# Designing an antibody Fv against a Peptoniphilus DUF3310 domain-containing protein

Target sequence: MTDFKTPSHYVLEDGSDSMAVLAKILGEEQYVGFLRGNAFKYLIRYALKGGLEDLYKAEDYVARLAAYEAERMKK

Starting Fv: VH: QVQLQESGPGLVKPSETLSLTCTVSGGSIDDDYVIWTWIRQSPGKGLEWIGHIYSSGETDYNPSLKSRLTISIDTSKTQFSLKLSSVTAADTAIYYCVRISYPHPRYIWGQGTMVTVSS VL: DIQMTQSPSSLSASVGDRVTITCQASQDVDDDLNWYQQKPGKAPKLLIYDAFILQTGVPSRFSGSGSGTDFTFTISSLQPEDIATYFCQHTYERPWAFGGGTKVEIK

This is the structural model for those sequences.
Amino acid sequence: MTDFKTPSHYVLEDGSDSMAVLAKILGEEQYVGFLRGNAFKYLIRYALKGGLEDLYKAEDYVARLAAYEAERMKK
Amino acid sequence: QVQLQESGPGLVKPSETLSLTCTVSGGSIDDDYVIWTWIRQSPGKGLEWIGHIYSSGETDYNPSLKSRLTISIDTSKTQFSLKLSSVTAADTAIYYCVRISYPHPRYIWGQGTMVTVSS
Amino acid sequence: DIQMTQSPSSLSASVGDRVTITCQASQDVDDDLNWYQQKPGKAPKLLIYDAFILQTGVPSRFSGSGSGTDFTFTISSLQPEDIATYFCQHTYERPWAFGGGTKVEIK
Repeated sequence: MTDFKTPSHYVLEDGSDSMAVLAKILGEEQYVGFLRGNAFKYLIRYALKGGLEDLYKAEDYVARLAAYEAERMKK
Repeated sequence: QVQLQESGPGLVKPSETLSLTCTVSGGSIDDDYVIWTWIRQSPGKGLEWIGHIYSSGETDYNPSLKSRLTISIDTSKTQFSLKLSSVTAADTAIYYCVRISYPHPRYIWGQGTMVTVSS
Repeated sequence: DIQMTQSPSSLSASVGDRVTITCQASQDVDDDLNWYQQKPGKAPKLLIYDAFILQTGVPSRFSGSGSGTDFTFTISSLQPEDIATYFCQHTYERPWAFGGGTKVEIK
């Protein structure tokens, strides 16, 4: 059916962004893979069915990936 | 902070044209990453997406309303509008204007305006 | 067109209870599923987008899961301020469509 499913308790009490929580749980390499994989998914969806929203979603994942990599490189 | 406010007549006669304006304050309406949206809510149909317009003027309409519907944008007045022709009682609803921004999606809703279609 | 079937239409629960609401899409909508909260006299407020991603500023007791056709919204510990009607919505294709809503009340 789907091979990606976020458990309902990923969101912590402190109201942290779901993505920040996911990054902590997955660790660096898996989180980078998750971001890159989703960027590809939305580009493919755009190529198949169109829709500017899917381009924006792909852009969001690329931006998150770039920010994460930039921060990682400082360390 | 961006705010949206709907305005227009609260009562419209059957067969006439419903006309609403959404006034946007606290920001520009000329943003390529935003869609300007109309949604209505009625007891009979619940929440219903009407359509949206980009700052470019390009529109996307609910097919069920498309033949009667025009959404327009006026960047100089920081407004976008809705016209729905040939209204009937089925068009009685609370009408909301909504700003949806990307890529980190954020939704800003107006307070809603009640429109009653009645003789 | 894709229809959203939301259940239950209403529920009553005690403060502290876990509340679960479901939505079923008539066709695969991938993860393009939003959850909204609407309090009386107010516009809906987006809580969750893309099935599971919590909107900024939304309390962590709210969560969402699912993909494809079956989606679940959960309040882990119901609070008095959570009295509202909750709606799902898909944005997978035009027209966008909402579920019928779930009214949540405190016993």

The site is mostly helical. Target K41, R45, K49 and K57 offer positive charge to the light chain (LC), while target E53, Y56, E59 and D60 face the heavy chain (HC). Binder residues carry an HC or LC prefix and are numbered sequentially along each chain, not by an antibody scheme.

All structures and outcomes here are computed predictions, and no binding has been measured. Each variant is built on the running best, initially the starting Fv, and compared with it.

## HC Y33W + LC I53V

HC Y33 packs against target Y56 and E59 and hydrogen-bonds to E59, while LC I53 grazes target S18 and Y61. The pair is predicted to destabilize the complex greatly, and no reliable pose emerges. Tryptophan is bulkier and lacks the hydroxyl, which may matter, but the swaps are not tested separately.

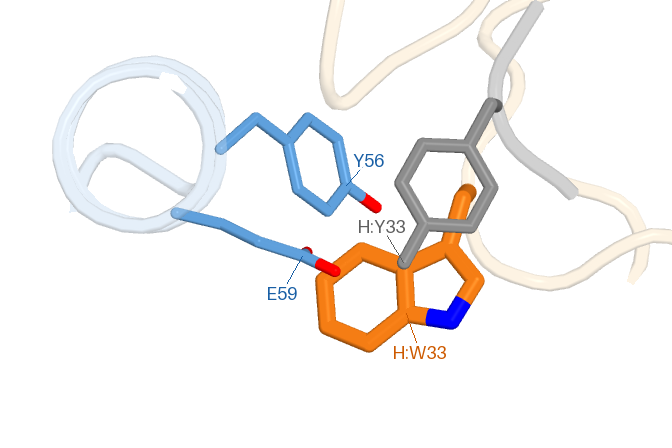
HC Y33W beside target Y56 and E59, with the old side chain gray, the new one orange and target residues blue. Only one of the repeated predictions is pictured each time, with dashes for its possible hydrogen bonds; the text follows the consensus of the predictions, so the two can differ.

## HC Y33L + LC D32S + LC D50Y

Besides HC Y33, this variant changes LC D32, salt-bridged to target R45 and K57, and LC D50, salt-bridged to K57. Affinity is expected to fall sharply. The binding mode becomes uncertain, plausibly because carboxylates facing a basic patch disappear along with the tyrosine's hydrogen bond.

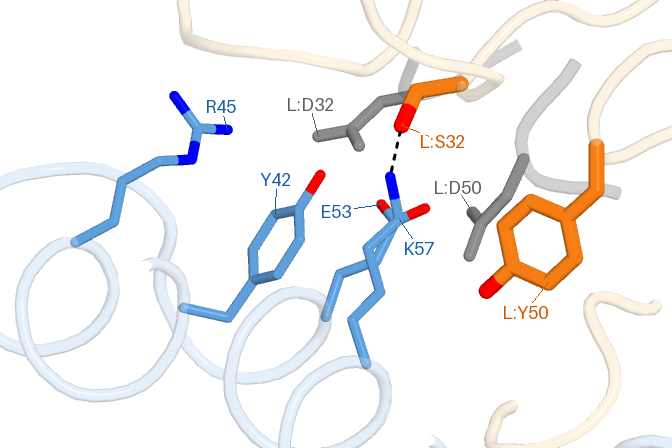
LC D50Y and LC D32S with target Y42, R45, E53 and K57.

## LC T91S

LC T91 has no persistent contact with the target. Predicted affinity is essentially unchanged, so the swap is not kept. Serine makes no steady contact either, and the missing methyl group seems unimportant.

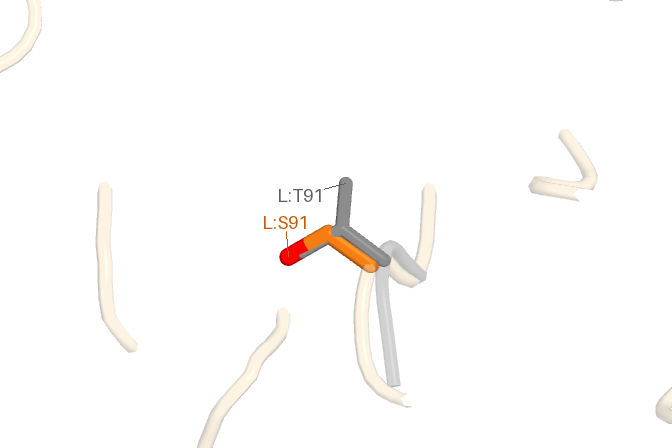
LC T91S, with the old binder overlaid on the new pose and no target residue near enough to draw.

## HC Y102K

HC Y102, in CDR-H3, rests against target E53 and Y56. Lysine is predicted to destabilize the complex. It forms a salt bridge with E53 and still packs on Y56, but the pose moves. The charge pair apparently cannot replace the fit of the tyrosine.

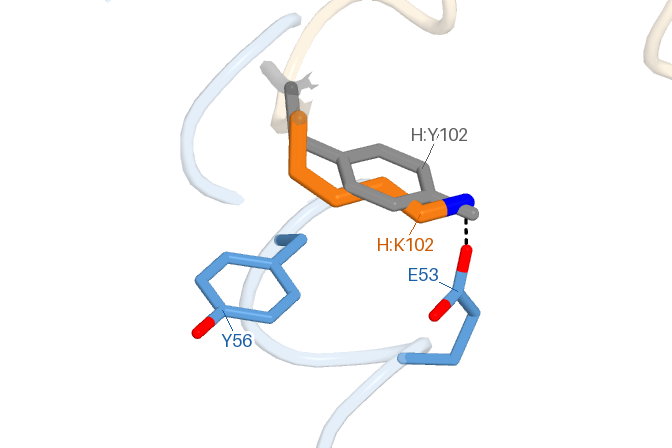
HC Y102K with target E53 and Y56.

## HC H104N + LC D30Q

HC H104 hydrogen-bonds to target D60, and LC D30 forms salt bridges with target K41 and R45. Together the swaps are expected to reduce affinity greatly. No dependable pose remains; the shorter asparagine, the neutral glutamine or both could be responsible.

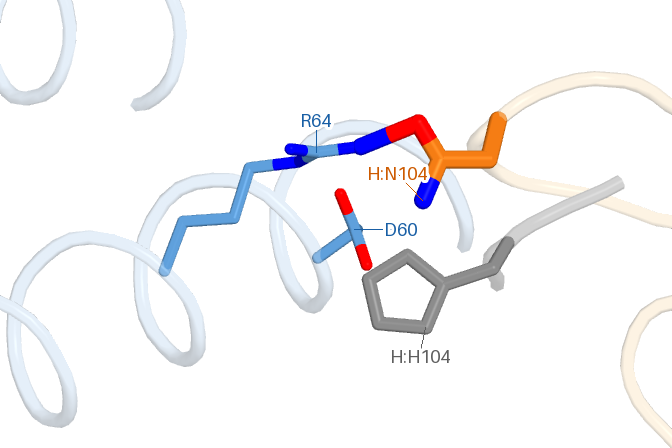
HC H104N with target D60 and R64.

## LC F52Q

LC F52 only brushes target F34. The swap leaves predicted stability about level and is not adopted. Glutamine finds no steady partner, and the pose shifts: HC P103 trades target Y56 for K57, and LC D31 loses its salt bridge to target K41.

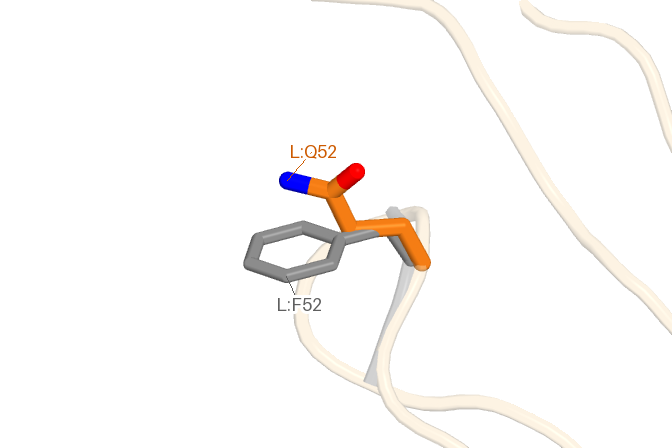
LC F52Q, with the old binder overlaid on the new pose and no target residue within drawing range.

## HC Y54S + LC D30Q + LC T91Y

HC Y54 lightly touches target L52, LC D30 pairs with target K41 and R45, and LC T91 has no regular partner. A large destabilization is predicted, with no trustworthy pose. Both variants containing LC D30Q fare badly, which suggests that its charge matters without isolating it.

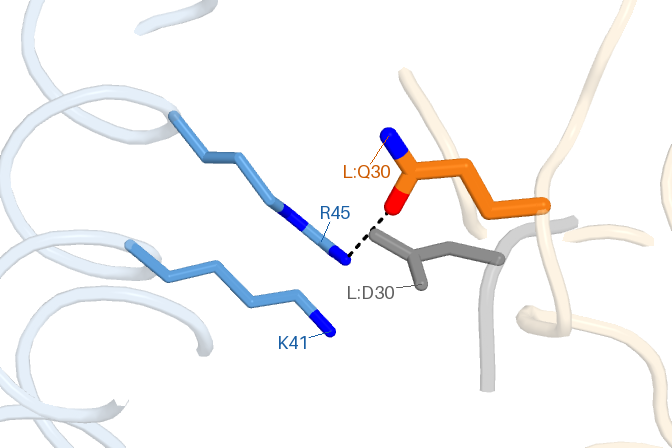
LC D30Q with target K41 and R45.

## HC Y102F + LC D32G + LC F52R

The old residues pack on target E53 and Y56 (HC Y102), bridge to target R45 and K57 (LC D32), and skim target F34 (LC F52). This combination is expected to reduce affinity. The pose is unresolved, so the lost hydroxyl, lost carboxylate and added positive charge all remain suspects.

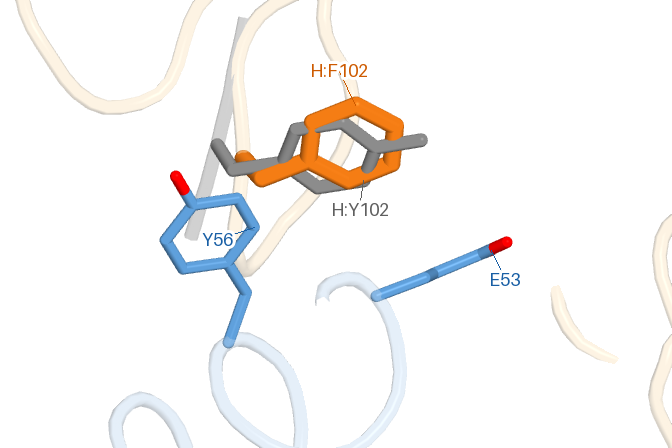
HC Y102F with target E53 and Y56, the variant overlaid on the earlier pose.

## HC Y102W

Here the tyrosine lying against target E53 and Y56 becomes a larger aromatic. The swap is predicted to destabilize the complex. Tryptophan keeps both partners but the pose shifts, so the position probably needs tyrosine's particular shape or hydroxyl.

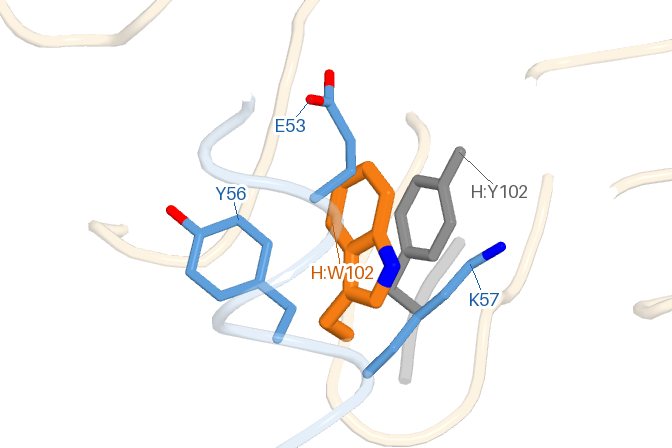
HC Y102W with target E53, Y56 and K57.

## HC H104R

HC H104 reaches target D60 through a hydrogen bond. Arginine is expected to enhance affinity, and this variant becomes the running best. It forms a salt bridge with D60 and packs against both D60 and target R64. Its long side chain and broad, charged guanidinium group seem to outweigh any repulsion from R64.

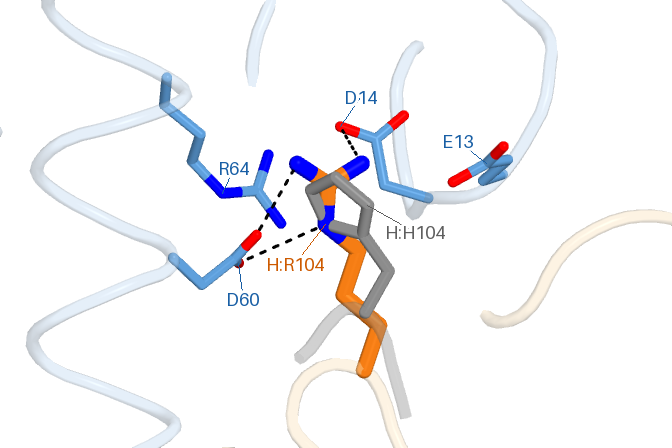
HC H104R with target E13, D14, D60 and R64.

## LC R94Y

LC R94 makes a salt bridge with target E53. Little change in affinity is expected, and arginine stays. Tyrosine has no lasting contact, and HC Y54 also loses a hydrogen bond to E53. The contacts do not explain why these losses cost so little.

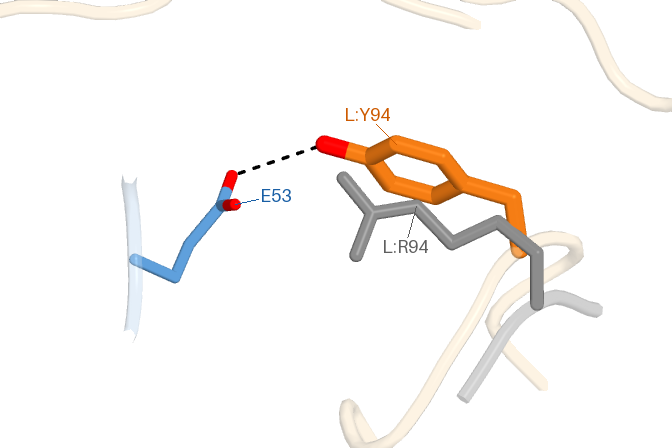
LC R94Y with target E53.

## LC Y92Q + LC R94Y

LC Y92 packs on target R45 and K49 and makes a backbone hydrogen bond with K49, while LC R94 pairs with target E53. The double swap is predicted to destabilize the complex severely and yields no credible pose. Since LC R94Y alone is tolerated, losing the LC Y92 ring appears costly in this background.

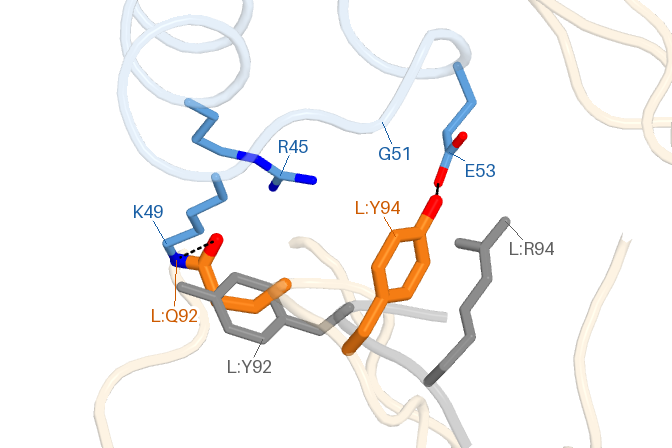
LC Y92Q and LC R94Y with target R45, K49, G51 and E53.

## HC Y33R + LC Y92Q + LC R94Y

The same LC swaps now accompany a change at HC Y33, the partner of target Y56 and E59. Affinity is expected to drop, though less steeply than with the LC pair alone. HC R33 packs on Y56 and forms a salt bridge with E59, which may explain the partial recovery. LC Q92 and LC Y94 hydrogen-bond to target K49 and E53 respectively, while HC R104 stops packing on target D60.

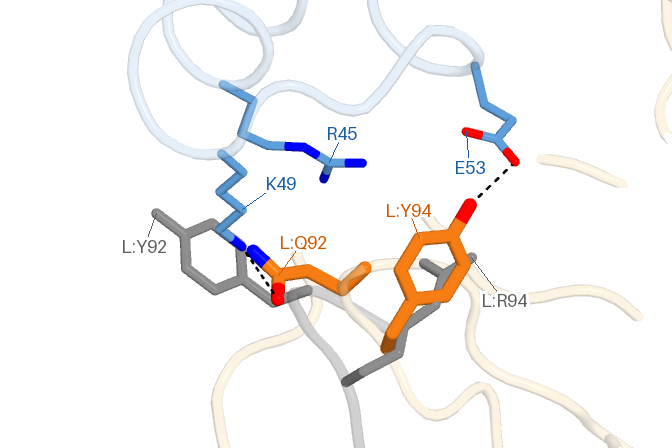
LC Y92Q and LC R94Y with target R45, K49 and E53.

## HC I35R

HC I35 makes only glancing contact with target E53. Arginine here is predicted to destabilize the complex. It gains a salt bridge to E53, but hydrogen bonds from HC D32 to target Y56 and HC Y33 to target E59 disappear, as does LC Y92 packing on target R45. Accommodating the long side chain probably disturbs the surrounding fit.

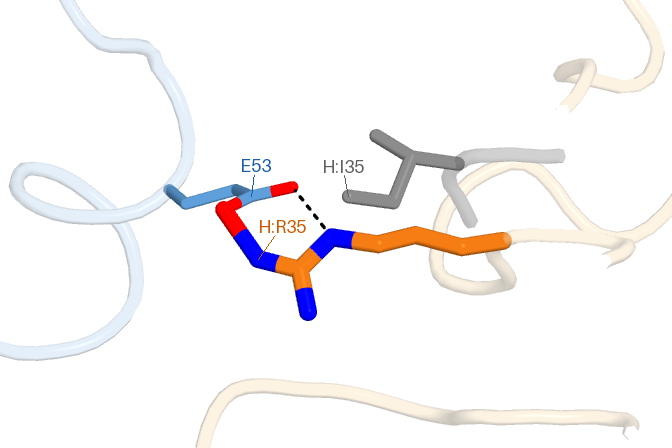
HC I35R with target E53.

## HC R104K + LC D30N + LC F52G

In the running best, HC R104 pairs with target D60, LC D30 pairs with target K41 and R45, and LC F52 packs on target M19 and L22. A large loss of affinity is expected. In the shifted pose, HC K104 has no steady contact, LC N30 just reaches K41, and LC G52 grazes target L12. Salt bridges and hydrophobic packing vanish together, so no single swap can be blamed.

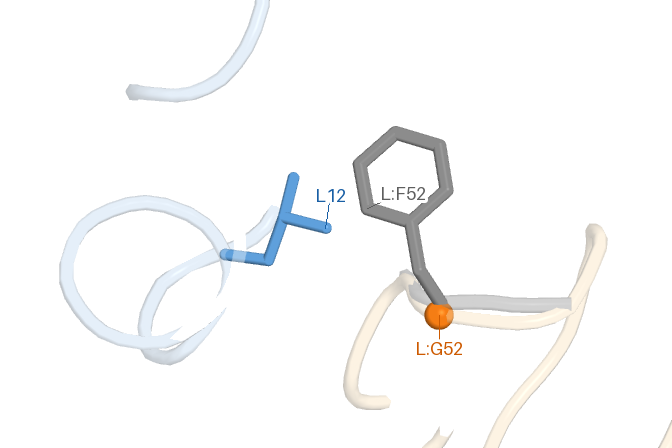
LC F52G with target L12, the old binder overlaid on the new pose.

## HC Y33R + HC D60Y + HC R106V

HC Y33 contacts target Y56 and E59, whereas HC D60 and HC R106 have no steady target partners. The trio is predicted to stabilize the complex and becomes the running best. HC R33 keeps the Y56 packing and replaces the hydrogen bond to E59 with a salt bridge. The pose moves, and HC Y54 now packs on target E53. The salt bridge is a plausible contributor, although the other swaps, still without steady contacts, may help indirectly.

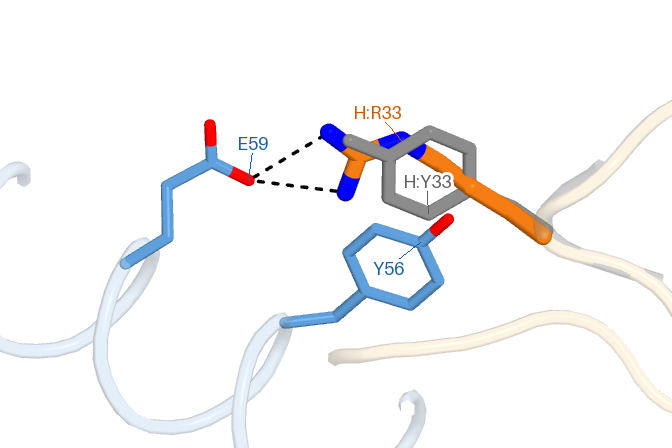
HC Y33R with target Y56 and E59, the old binder overlaid on the new pose.

## HC D32E + LC Y92Q

HC D32 makes a backbone hydrogen bond with target Y56, and LC Y92 lies against target R45 and K49. The pair is expected to enhance affinity, and both swaps join the running best. HC E32 packs on Y56, and LC Q92 hydrogen-bonds to R45.

As the pose shifts, LC D30 loses its bridge to R45, but LC D32 gains bonds to target K41 and Y42 and is no longer close to the like charge of target D54. This rearrangement may underlie the gain. Given its earlier showing, LC Y92Q appears to depend on context.

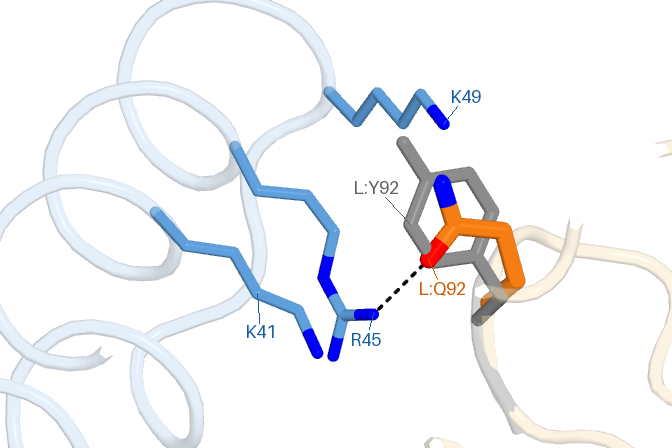
LC Y92Q with target K41, R45 and K49, the old binder overlaid on the new pose.

## LC D31I + LC I53V

LC D31 forms a salt bridge with target K41, and LC I53 packs on target S18. Predicted stability hardly changes, and the running best stands. LC I31 packs on target F34, LC V53 retains S18, and LC D50 gains a hydrogen bond to target Y61, while LC S60 loses its hydrogen bonds to target D14. Gains and losses seem to cancel.

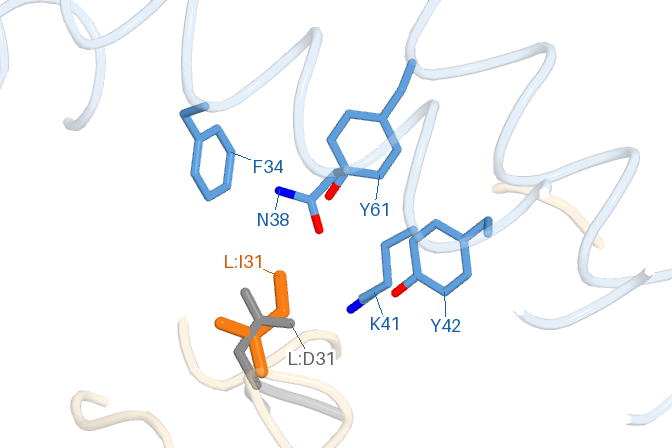
LC D31I with target F34, N38, K41, Y42 and Y61.

## The overall best design

Final Fv: VH: QVQLQESGPGLVKPSETLSLTCTVSGGSIDDERVIWTWIRQSPGKGLEWIGHIYSSGETYYNPSLKSRLTISIDTSKTQFSLKLSSVTAADTAIYYCVRISYPRPVYIWGQGTMVTVSS VL: DIQMTQSPSSLSASVGDRVTITCQASQDVDDDLNWYQQKPGKAPKLLIYDAFILQTGVPSRFSGSGSGTDFTFTISSLQPEDIATYFCQHTQERPWAFGGGTKVEIK

This design carries HC D32E + HC Y33R + HC D60Y + HC H104R + HC R106V + LC Y92Q. It is predicted to form a much more stable complex than the starting Fv, with a confidently modelled interface.

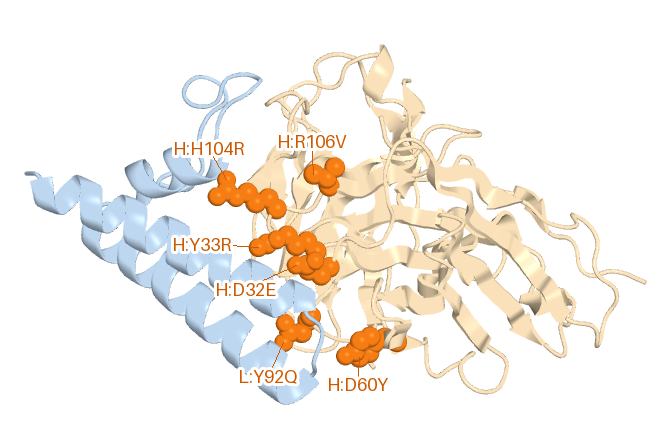
The whole final complex, with the target pale blue, the binder pale orange and side chains that differ from the start as orange spheres.

## What the predictions favor

On the heavy chain, the predictions favor arginine at HC 104 against target D60, the only improvement from a lone swap, and arginine at HC 33 against target E59. Target Y56 takes packing from HC E32, HC R33 and HC P103. HC 102, which finally rests on target E53 and K57, does best as tyrosine.

On the light chain, they favor carboxylates at LC 30, 32 and 50, facing target K41, R45 and K57. Every variant that removes one fares worse, though always alongside other swaps. Glutamine suits LC 92 in the final setting, where it bonds to target R45. LC F52 covers target M19, L22 and F34, although glutamine is tolerated there in the starting design. LC 31, 53 and 91 also accept some change.

The predictions argue against lysine or tryptophan at HC 102, arginine at HC 35, and combining LC Y92Q with LC R94Y. A new salt bridge is not enough by itself: both single swaps that add one to target E53 disturb the existing fit and lower predicted affinity.